The antibody Fv in this study covers a mostly helical surface of the cysteine-rich VLP from Lachnobacterium bovis. Leucines and charged side chains share this surface, which extends onto an adjoining loop.

Target sequence: METKEETRYCRQCLLMDQAREGREKLDKYLSIIKKQDKTDEREYLRRLDLCRKCEKLVDATCSSCGCYVEFRAAVKHGKCPNNIW

Starting Fv: VH: DVQLVESGGGLVQPGGSRKLSCAASGFTFSNYAMHWVRQAPEKGLEWVAYILQLLGATYYADTVKGRFTISRDNPKNTLFLQMTSLRSEDTAMYYCAREPGWNSRGGYALVVWGAGTTVTVSS VL: DIQLTQSPASLAVSLGQRVTISCRASESLDFNGVNYLQWYQQKPGQPPKLLIYAASKLASGVPARFSGSGSGTDFSLNIHPVEEDDIAMYFCQQTHEYPLTFGGGTKLEIK

This is the structural model for those sequences.
């Protein structure tokens, strides 16, 4: 069931949704992301830990933007829409 | 039925290598973070490593870092633990375990466990 | 690293009695009102089974005679009434920070 308050969209998450059905294609998509645009390991794990403990976490996505937290946290210059990180 | 089945254990000499497998069934494997946990004979539980579902980020206990590699093959519903430079203190029953789906109610609890596979490192 | 100290290390009780097992954390496990502490049961020859998560929430399919309580650094697993099926090792686990750690375990026996 969907409601207006639960509508989610994220351009990067749309790309991930296309890759999700083809799991092998997901690995190829991830290899294209430049190293310089990826969050370093320590900061990535810190961001993810905060997302995993956030009340807005729903089915591995943030309910504020609808984006997979695993993907959003991995983008170096990304920002949490709720200012948690 | 949700099930995890480990394999690949056995006897190995110190300094040797061993690759463990965990076959998953009854659920969408690619939606869940996965862990390895071990238990030495007549001892407690020790967390070993995890691997995340989408981007495959990993984290290791200090006792195995640099020697063990956790990996997954989502199309084949299989989790792996590649062990190298094995020591006698690595002798244990190795369990694979699954988290619940990521929701605000708790992400790290280990809700599904396999029966384990034993690795024995004898000098 | 967060260390978890369980007490007692072992105990034996009569059927129908109440058991309380303690788990003390070296640091607070509270984050925004949620305590990241689990309890597991491990019967002989079996893998661990989740009983309690988030300190007090009962896992699916676990009998109501199990309950968890506590916050911060002090937590308890309560079993009442104790049944023969409860002979097992019990472990607490924290997931507040890496590395994830377990308590040393508590062995429950029936007199």
């Amino acid at each position: 069931m969907e409601t207006k308050e639960e509508t989610r969209y994220c351009r990067q998450c749309l790309l991930m949704d296309q890759a999700r059905e083809g799991r092998e294609k997901l690995d190829k998509y991830l290899s294209i992301i430049k190293k310089q645009d990826k969050t370093d390991e320590r900061e990535y794990l810190r961001r993810l830990d905060l997302c995993r403990k956030c009340e807005k976490l729903v089915d591995a996505t943030c309910s504020s933007c609808g984006c997979y937290v695993e993907f959003r946290a991995a983008v170096k210059h990304g920002k949490c829409p709720n200012n948690i990180w | 039925d949700v099930q995890l089945v480990e394999s690949g254990g056995g006897l190995v000499q110190p300094g040797g290598s061993r690759k463990l497998s965990c076959a998953a069934s009854g659920f969408t494997f690619s939606n869940y973070a996965m862990h390895w946990v071990r238990q030495a004979p007549e001892k407690g539980l020790e967390w070993v490593a995890y691997i995340l579902q989408l981007l495959g980020a990993t984290y290791y206990a200090d006792t195995v870092k640099g020697r063990f590699t956790i990996s997954r093959d989502n199309p084949k519903n299989t989790l792996f633990l590649q062990m190298t430079s094995l020591r006698s203190e690595d002798t244990a029953m190795y369990y694979c375990a699954r988290e619940p789906g990521w929701n605000s109610r708790g992400g790290y609890a280990l809700v599904v466990w396999g029966a384990g596979t034993t690795v024995t490192v004898s000098s | 690293d967060i260390q978890l100290t369980q007490s007692p290390a072992s105990l034996a009780v009569s059927l129908g009695q109440r058991v309380t097992i303690s788990c003390r954390a070296s640091e607070s496990l509270d984050f925004n009102g949620v305590n990241y502490l689990q309890w597991y049961q491990q019967k002989p020859g079996q893998p661990p089974k989740l009983l309690i998560y988030a300190a007090s929430k009962l896992a699916s399919g676990v009998p109501a005679r199990f309950s968890g309580s506590g916050s911060g650094t002090d937590f308890s697993l309560n079993i009442h009434p104790v049944e023969e099926d409860d002979i097992a090792m019990y472990f607490c686990q924290q997931t507040h920070e890496y590395p994830l750690t377990f308590g040393g375990g508590t062995k429950l026996e029936i007199k």

Numbering is sequential along each chain, with no antibody scheme applied. Binder residues are marked VH or VL, and unmarked residues belong to the target. All structures and binding effects come from modeling, and none has been tested by experiment. Each mutant is built on and compared with the current lead, initially the starting Fv.

## Mutant 1: VH 99

Changing E to W at position 99 of VH, in CDR-H3, is predicted to weaken binding. The glutamate forms a salt bridge with R52, whereas tryptophan only packs against it. VL T95 gains a backbone hydrogen bond to R52, but this apparently cannot replace the charge pairing.

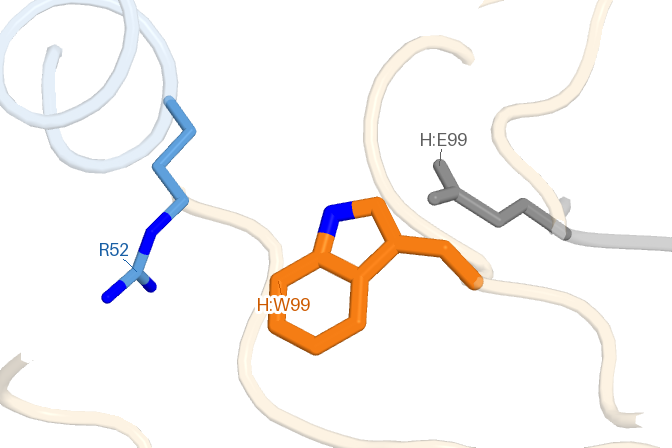
E to W at VH 99 beside R52, with the old side chain gray, the new one orange and the target blue. In every panel, a dashed line is a polar contact in that particular model; the text counts only contacts that most of the models share.

## Mutant 2: VH 54 and 99

Together, L to I at position 54 and E to Y at position 99 of VH are predicted to be severely damaging. VH L54, in CDR-H2, normally lies against Y68 and E70, but the mutant has no reliable binding mode to inspect. Losing the acid opposite R52 plausibly contributes, although the two changes cannot be separated.

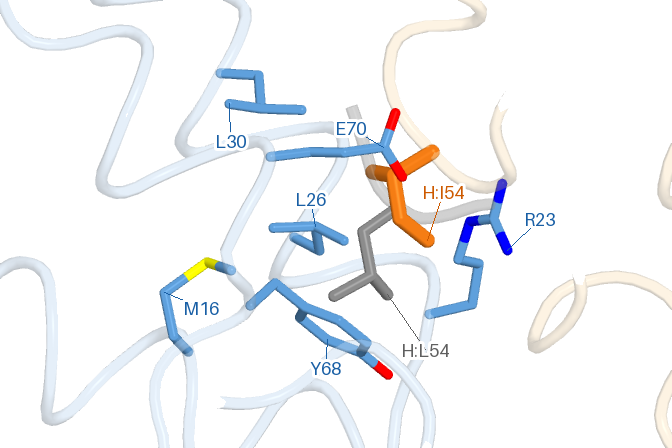
L to I at VH 54, with L26, L30, Y68 and E70.

## Mutant 3: VH 58 and 103

For T to S at position 58 and N to T at position 103 of VH, the predicted effect is positive. The smaller VH S58 makes a backbone hydrogen bond to E41, which threonine only grazed. VH T103 gives up the asparagine's bond to the D59 backbone. Neither change can claim the gain alone, and both enter the current lead.

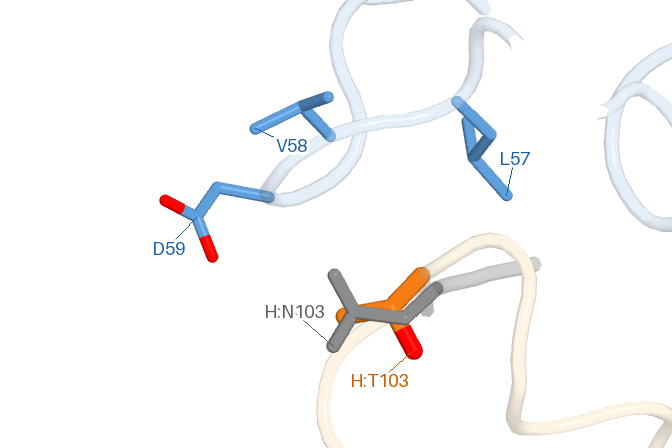
N to T at VH 103, with L57, V58 and D59.

## Mutant 4: VH 55 and 108

Combining L to P at position 55 with Y to D at position 108 of VH is predicted to destabilize the complex greatly. No dependable arrangement emerges. In the current lead, VH L55 rests on L26, L30 and Y44, while VH Y108 hydrogen-bonds to D49 and lies against R52. Proline may distort CDR-H2, and aspartate may repel D49.

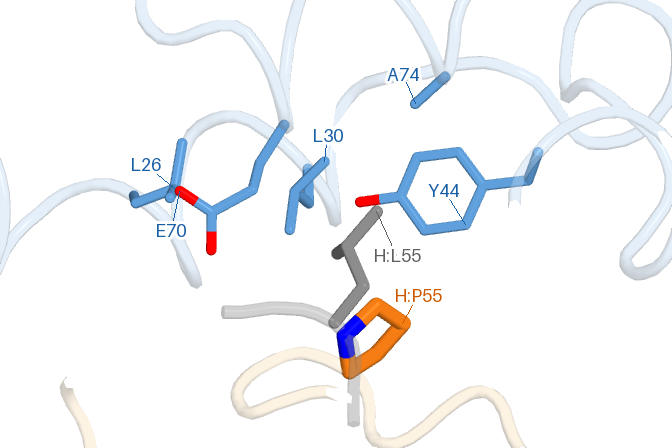
L to P at VH 55, with L26, L30, Y44 and E70.

## Mutant 5: VL 95

T to G at position 95 of VL is predicted to be damaging. Both residues merely brush K53, so direct contact explains little. Glycine might loosen CDR-L3 and the neighboring CDR-H3, where VH S104 loses its hold on E55 and L57.

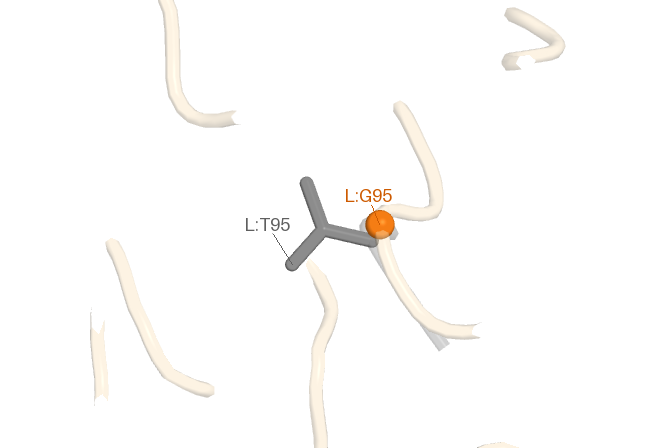
T to G at VL 95, with no target residue close enough to draw.

## Mutant 6: VH 102

With W to F at position 102 of VH, the predicted effect is negative. This CDR-H3 tryptophan sits among L48, R52, A60 and V69, and pairs backbone to backbone with D59 and A60. Phenylalanine keeps the packing and adds L57 and E70, but the D59 bond and the VH S104 contacts disappear. Touching more residues need not mean a better fit.

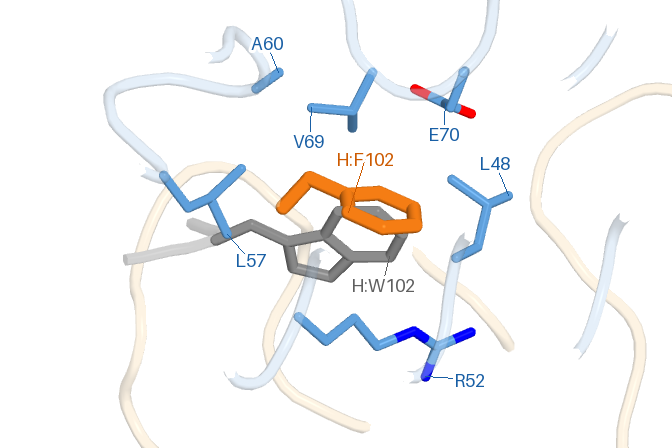
W to F at VH 102, with L48, R52, A60 and V69.

## Mutant 7: VH 102

Changing W to E at position 102 of VH is predicted to weaken binding sharply. Glutamate only skims L57, V58 and D59, the tryptophan's packing and backbone bonds vanish, and the Fv shifts on the target. A charge probably suits this largely nonpolar pocket poorly, even with R52 alongside.

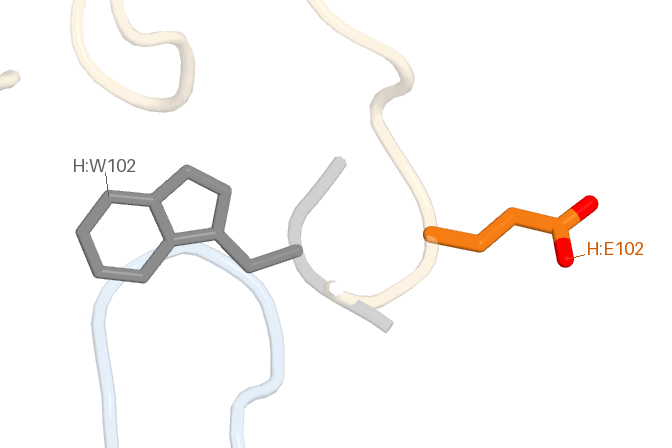
W to E at VH 102, with the old binder overlaid on the new pose and no target residue close enough to draw.

## Mutant 8: VH 54 and 59

The pair L to D at position 54 and Y to F at position 59 of VH is predicted to destabilize the complex. VH L54 contacts L26, E70 and F71 in the current lead. Aspartate gains a hydrogen bond to Y44 but puts like charge beside E70. That repulsion may outweigh the closer packing of VH F59 on L45, though neither change is tested alone.

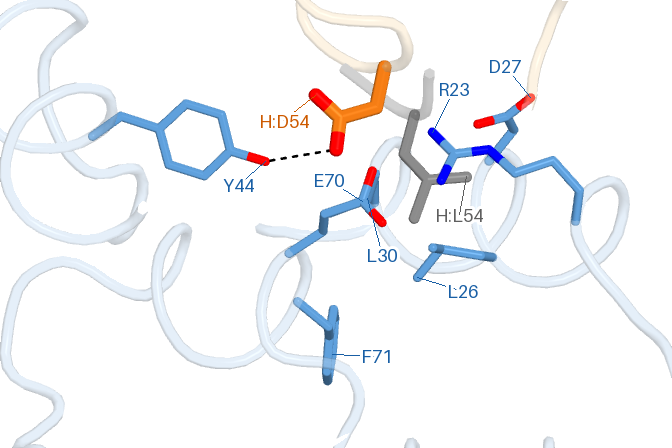
L to D at VH 54, with L26, L30, Y44 and E70.

## Mutant 9: VH 102

W to L at position 102 of VH is predicted to be tolerated, with no clear gain, so tryptophan stays. Leucine contacts R52, L57, A60 and E70 and keeps the A60 backbone bond, suggesting that nonpolar character matters more here than a ring. It loses the same D59 bond and VH S104 contacts as phenylalanine, so those losses do not explain why the two fare differently.

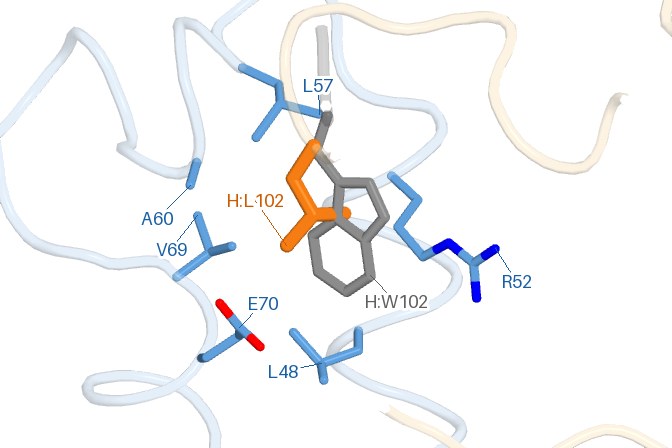
W to L at VH 102, with R52, L57, A60 and E70.

## Mutant 10: VL 31

F to Y at position 31 of VL is predicted to strengthen binding. The CDR-L1 ring stays against K53 but leaves L50, and the added hydroxyl has no evident partner. Elsewhere, VH N31 gains a hydrogen bond and packing with R23, while VH W102 loses its D59 bond. The contacts offer no clear cause for the gain, and the tyrosine joins the current lead.

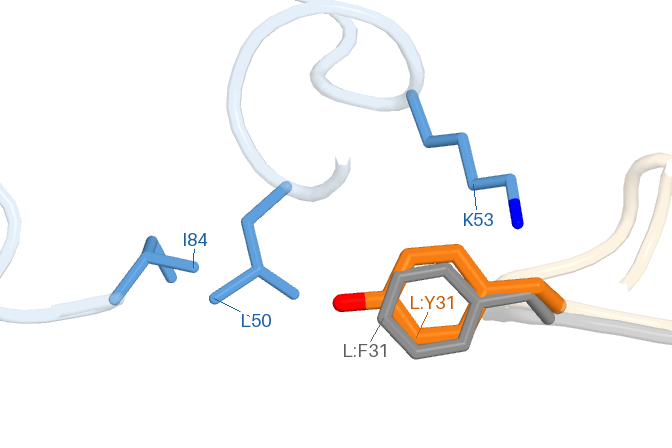
F to Y at VL 31, with L50, K53 and I84.

## Mutant 11: VH 56 and 103

For G to S at position 56 and T to N at position 103 of VH, the predicted effect is neutral. VH 56 still only grazes E41, and the restored asparagine, like threonine, has little contact with R52, L57 and D59. Both positions appear peripheral, and the current lead is kept.

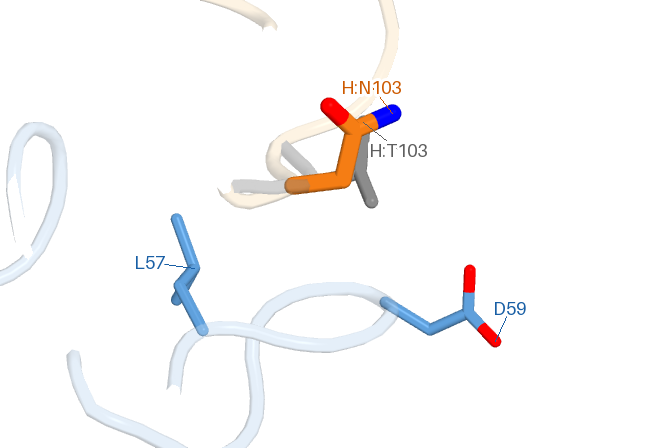
T to N at VH 103, with L57 and D59.

## Mutant 12: VL 98

Changing Y to R at position 98 of VL is predicted to be advantageous. The CDR-L3 tyrosine scarcely reaches D49, whereas the long, positive arginine forms a salt bridge with it, the likely source of the gain. VH W102 also recovers its D59 bond. This mutant becomes the current lead.

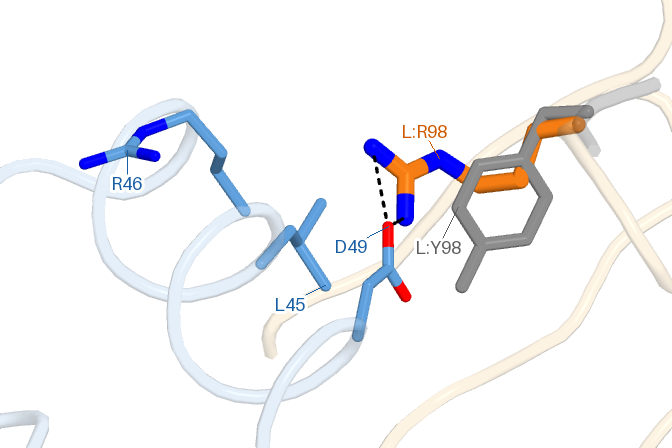
Y to R at VL 98, with L45, R46 and D49.

## Mutant 13: VH 53 and 108

Q to D at position 53 with Y to W at position 108 of VH is predicted to be highly damaging. Glutamine lightly touches R23 and E70; aspartate bridges to R23 but also approaches the negative E70, while VH N31 loses its R23 bond. VH W108 packs against D49 and R52 without the tyrosine's hydrogen bond. Repulsion, extra bulk or both could be responsible.

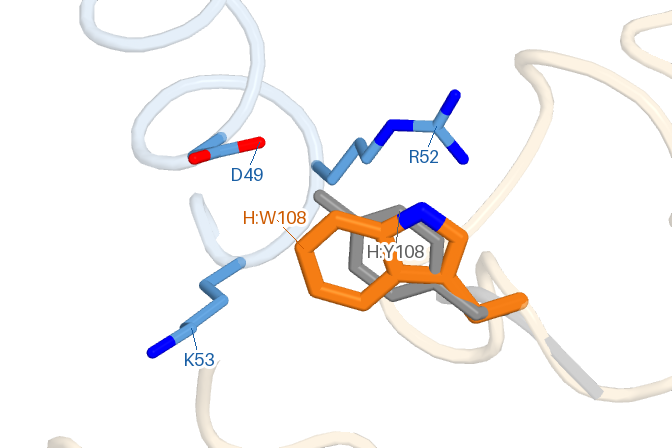
Y to W at VH 108, with D49, R52 and K53.

## Mutant 14: VL 97

E to R at position 97 of VL is predicted to leave binding essentially unchanged. Neither side chain makes lasting contact with the target, which probably explains why reversing the charge matters so little. The change is not kept.

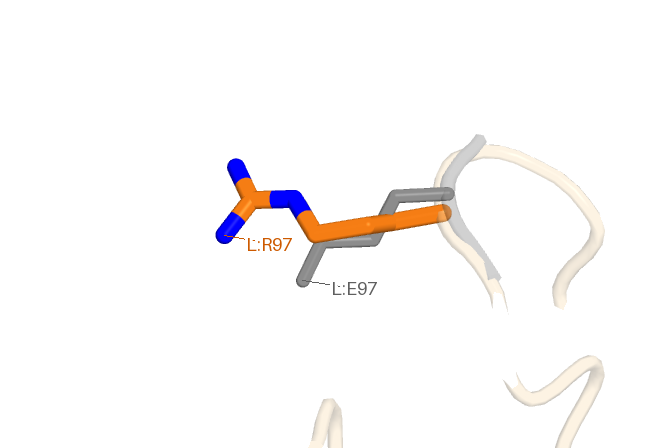
E to R at VL 97, with no target residue close enough to draw.

## Mutant 15: VH 99 and VL 36

For E to T at position 99 of VH with Y to F at position 36 of VL, the predicted effect is strongly negative. Modeling yields no trustworthy complex. Threonine cannot form the R52 salt bridge, a likely liability, while the cost of removing the hydroxyl from VL Y36, which lies against K53, remains unknown.

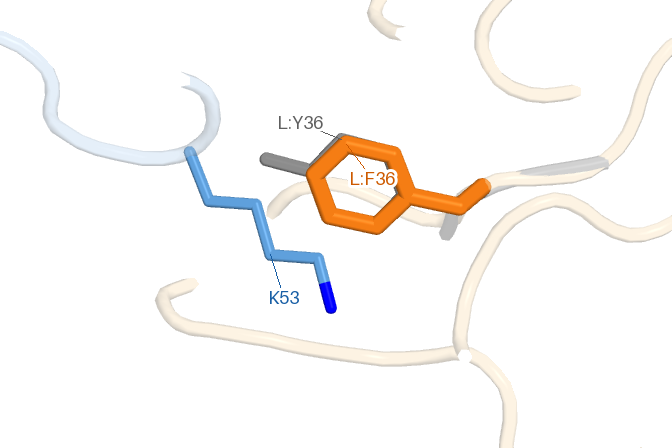
Y to F at VL 36 beside K53, with the mutant overlaid on the earlier design's pose.

## Mutant 16: VH 99

On its own, E to Q at position 99 of VH is predicted to weaken binding drastically. Again no reliable binding mode appears. Glutamine keeps nearly the same shape but lacks the charge, pointing to the R52 salt bridge as this position's main contribution.

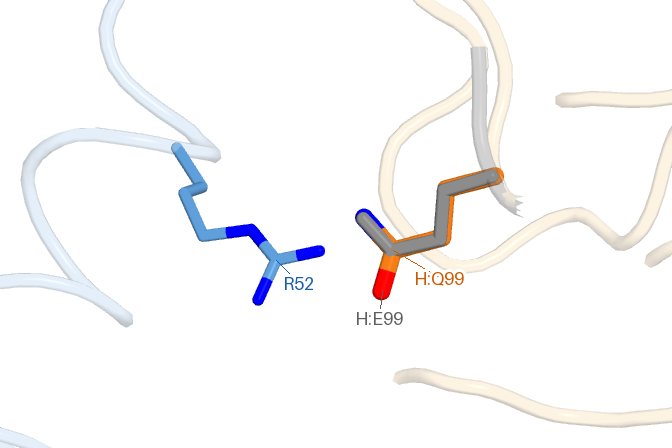
E to Q at VH 99 beside R52, with the mutant overlaid on the earlier design's pose.

## Mutant 17: VH 108

Y to L at position 108 of VH is predicted to be tolerated, without improvement. Leucine still packs against R52 but cannot hydrogen-bond to D49. That bond thus seems dispensable, perhaps because VL R98 now engages D49. The current lead retains tyrosine.

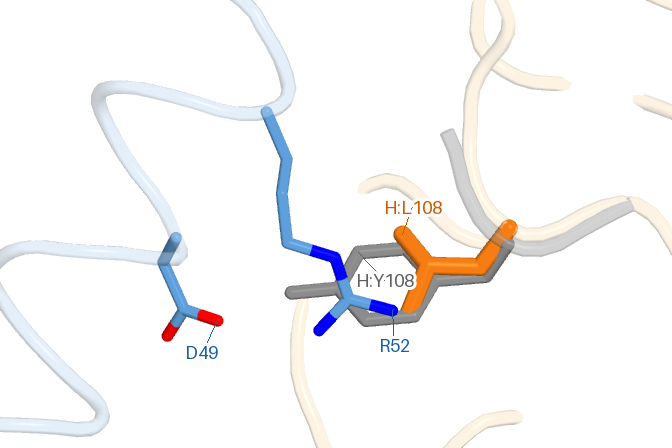
Y to L at VH 108, with D49 and R52.

## Mutant 18: VH 58 and 104

Together, S to N at position 58 and S to L at position 104 of VH are predicted to destabilize the complex severely. VH N58 keeps the backbone bond to E41. VH L104 still touches E55 but loses the backbone pairing with L57, while VH Y50 and VH L52 come away from the Y44 and L45 patch. Either larger side chain may disturb the fit.

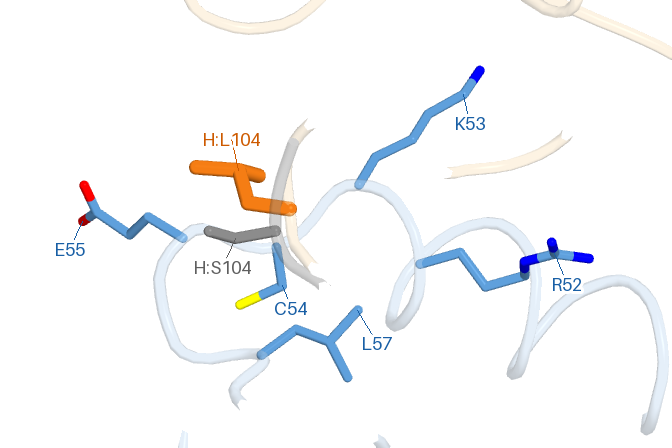
S to L at VH 104, with R52, E55 and L57.

## What the target asks of a binder

The best design overall is mutant 12, predicted to bind far better than the starting Fv through a confidently modeled interface. It carries T to S at position 58 and N to T at position 103 of VH, with F to Y at position 31 and Y to R at position 98 of VL.

Final Fv: VH: DVQLVESGGGLVQPGGSRKLSCAASGFTFSNYAMHWVRQAPEKGLEWVAYILQLLGASYYADTVKGRFTISRDNPKNTLFLQMTSLRSEDTAMYYCAREPGWTSRGGYALVVWGAGTTVTVSS VL: DIQLTQSPASLAVSLGQRVTISCRASESLDYNGVNYLQWYQQKPGQPPKLLIYAASKLASGVPARFSGSGSGTDFSLNIHPVEEDDIAMYFCQQTHERPLTFGGGTKLEIK

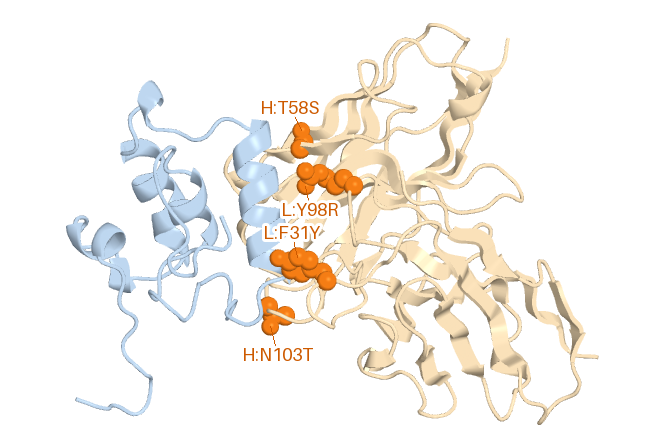
The final complex, with the target pale blue, the binder pale orange and the changed side chains as orange spheres.

The predictions favor complementary charges on the helix bearing D49 and R52: glutamate at VH 99 for R52, and arginine at VL 98 for D49. They favor tryptophan or leucine at VH 102, beside R52 and A60, tyrosine or leucine at VH 108, and tyrosine at VL 31 against K53. CDR-H2 leucines cover the nonpolar patch of L26, L30, Y44 and L45, while small serines at VH 58 and VH 104 accompany backbone bonds to E41 and L57.

The models argue against removing the VH 99 charge, placing glutamate or phenylalanine at VH 102, or using glycine at VL 95. On the weaker evidence of paired changes, they also disfavor acids near E70, proline at VH 55, aspartate or tryptophan at VH 108, and enlarging both serines.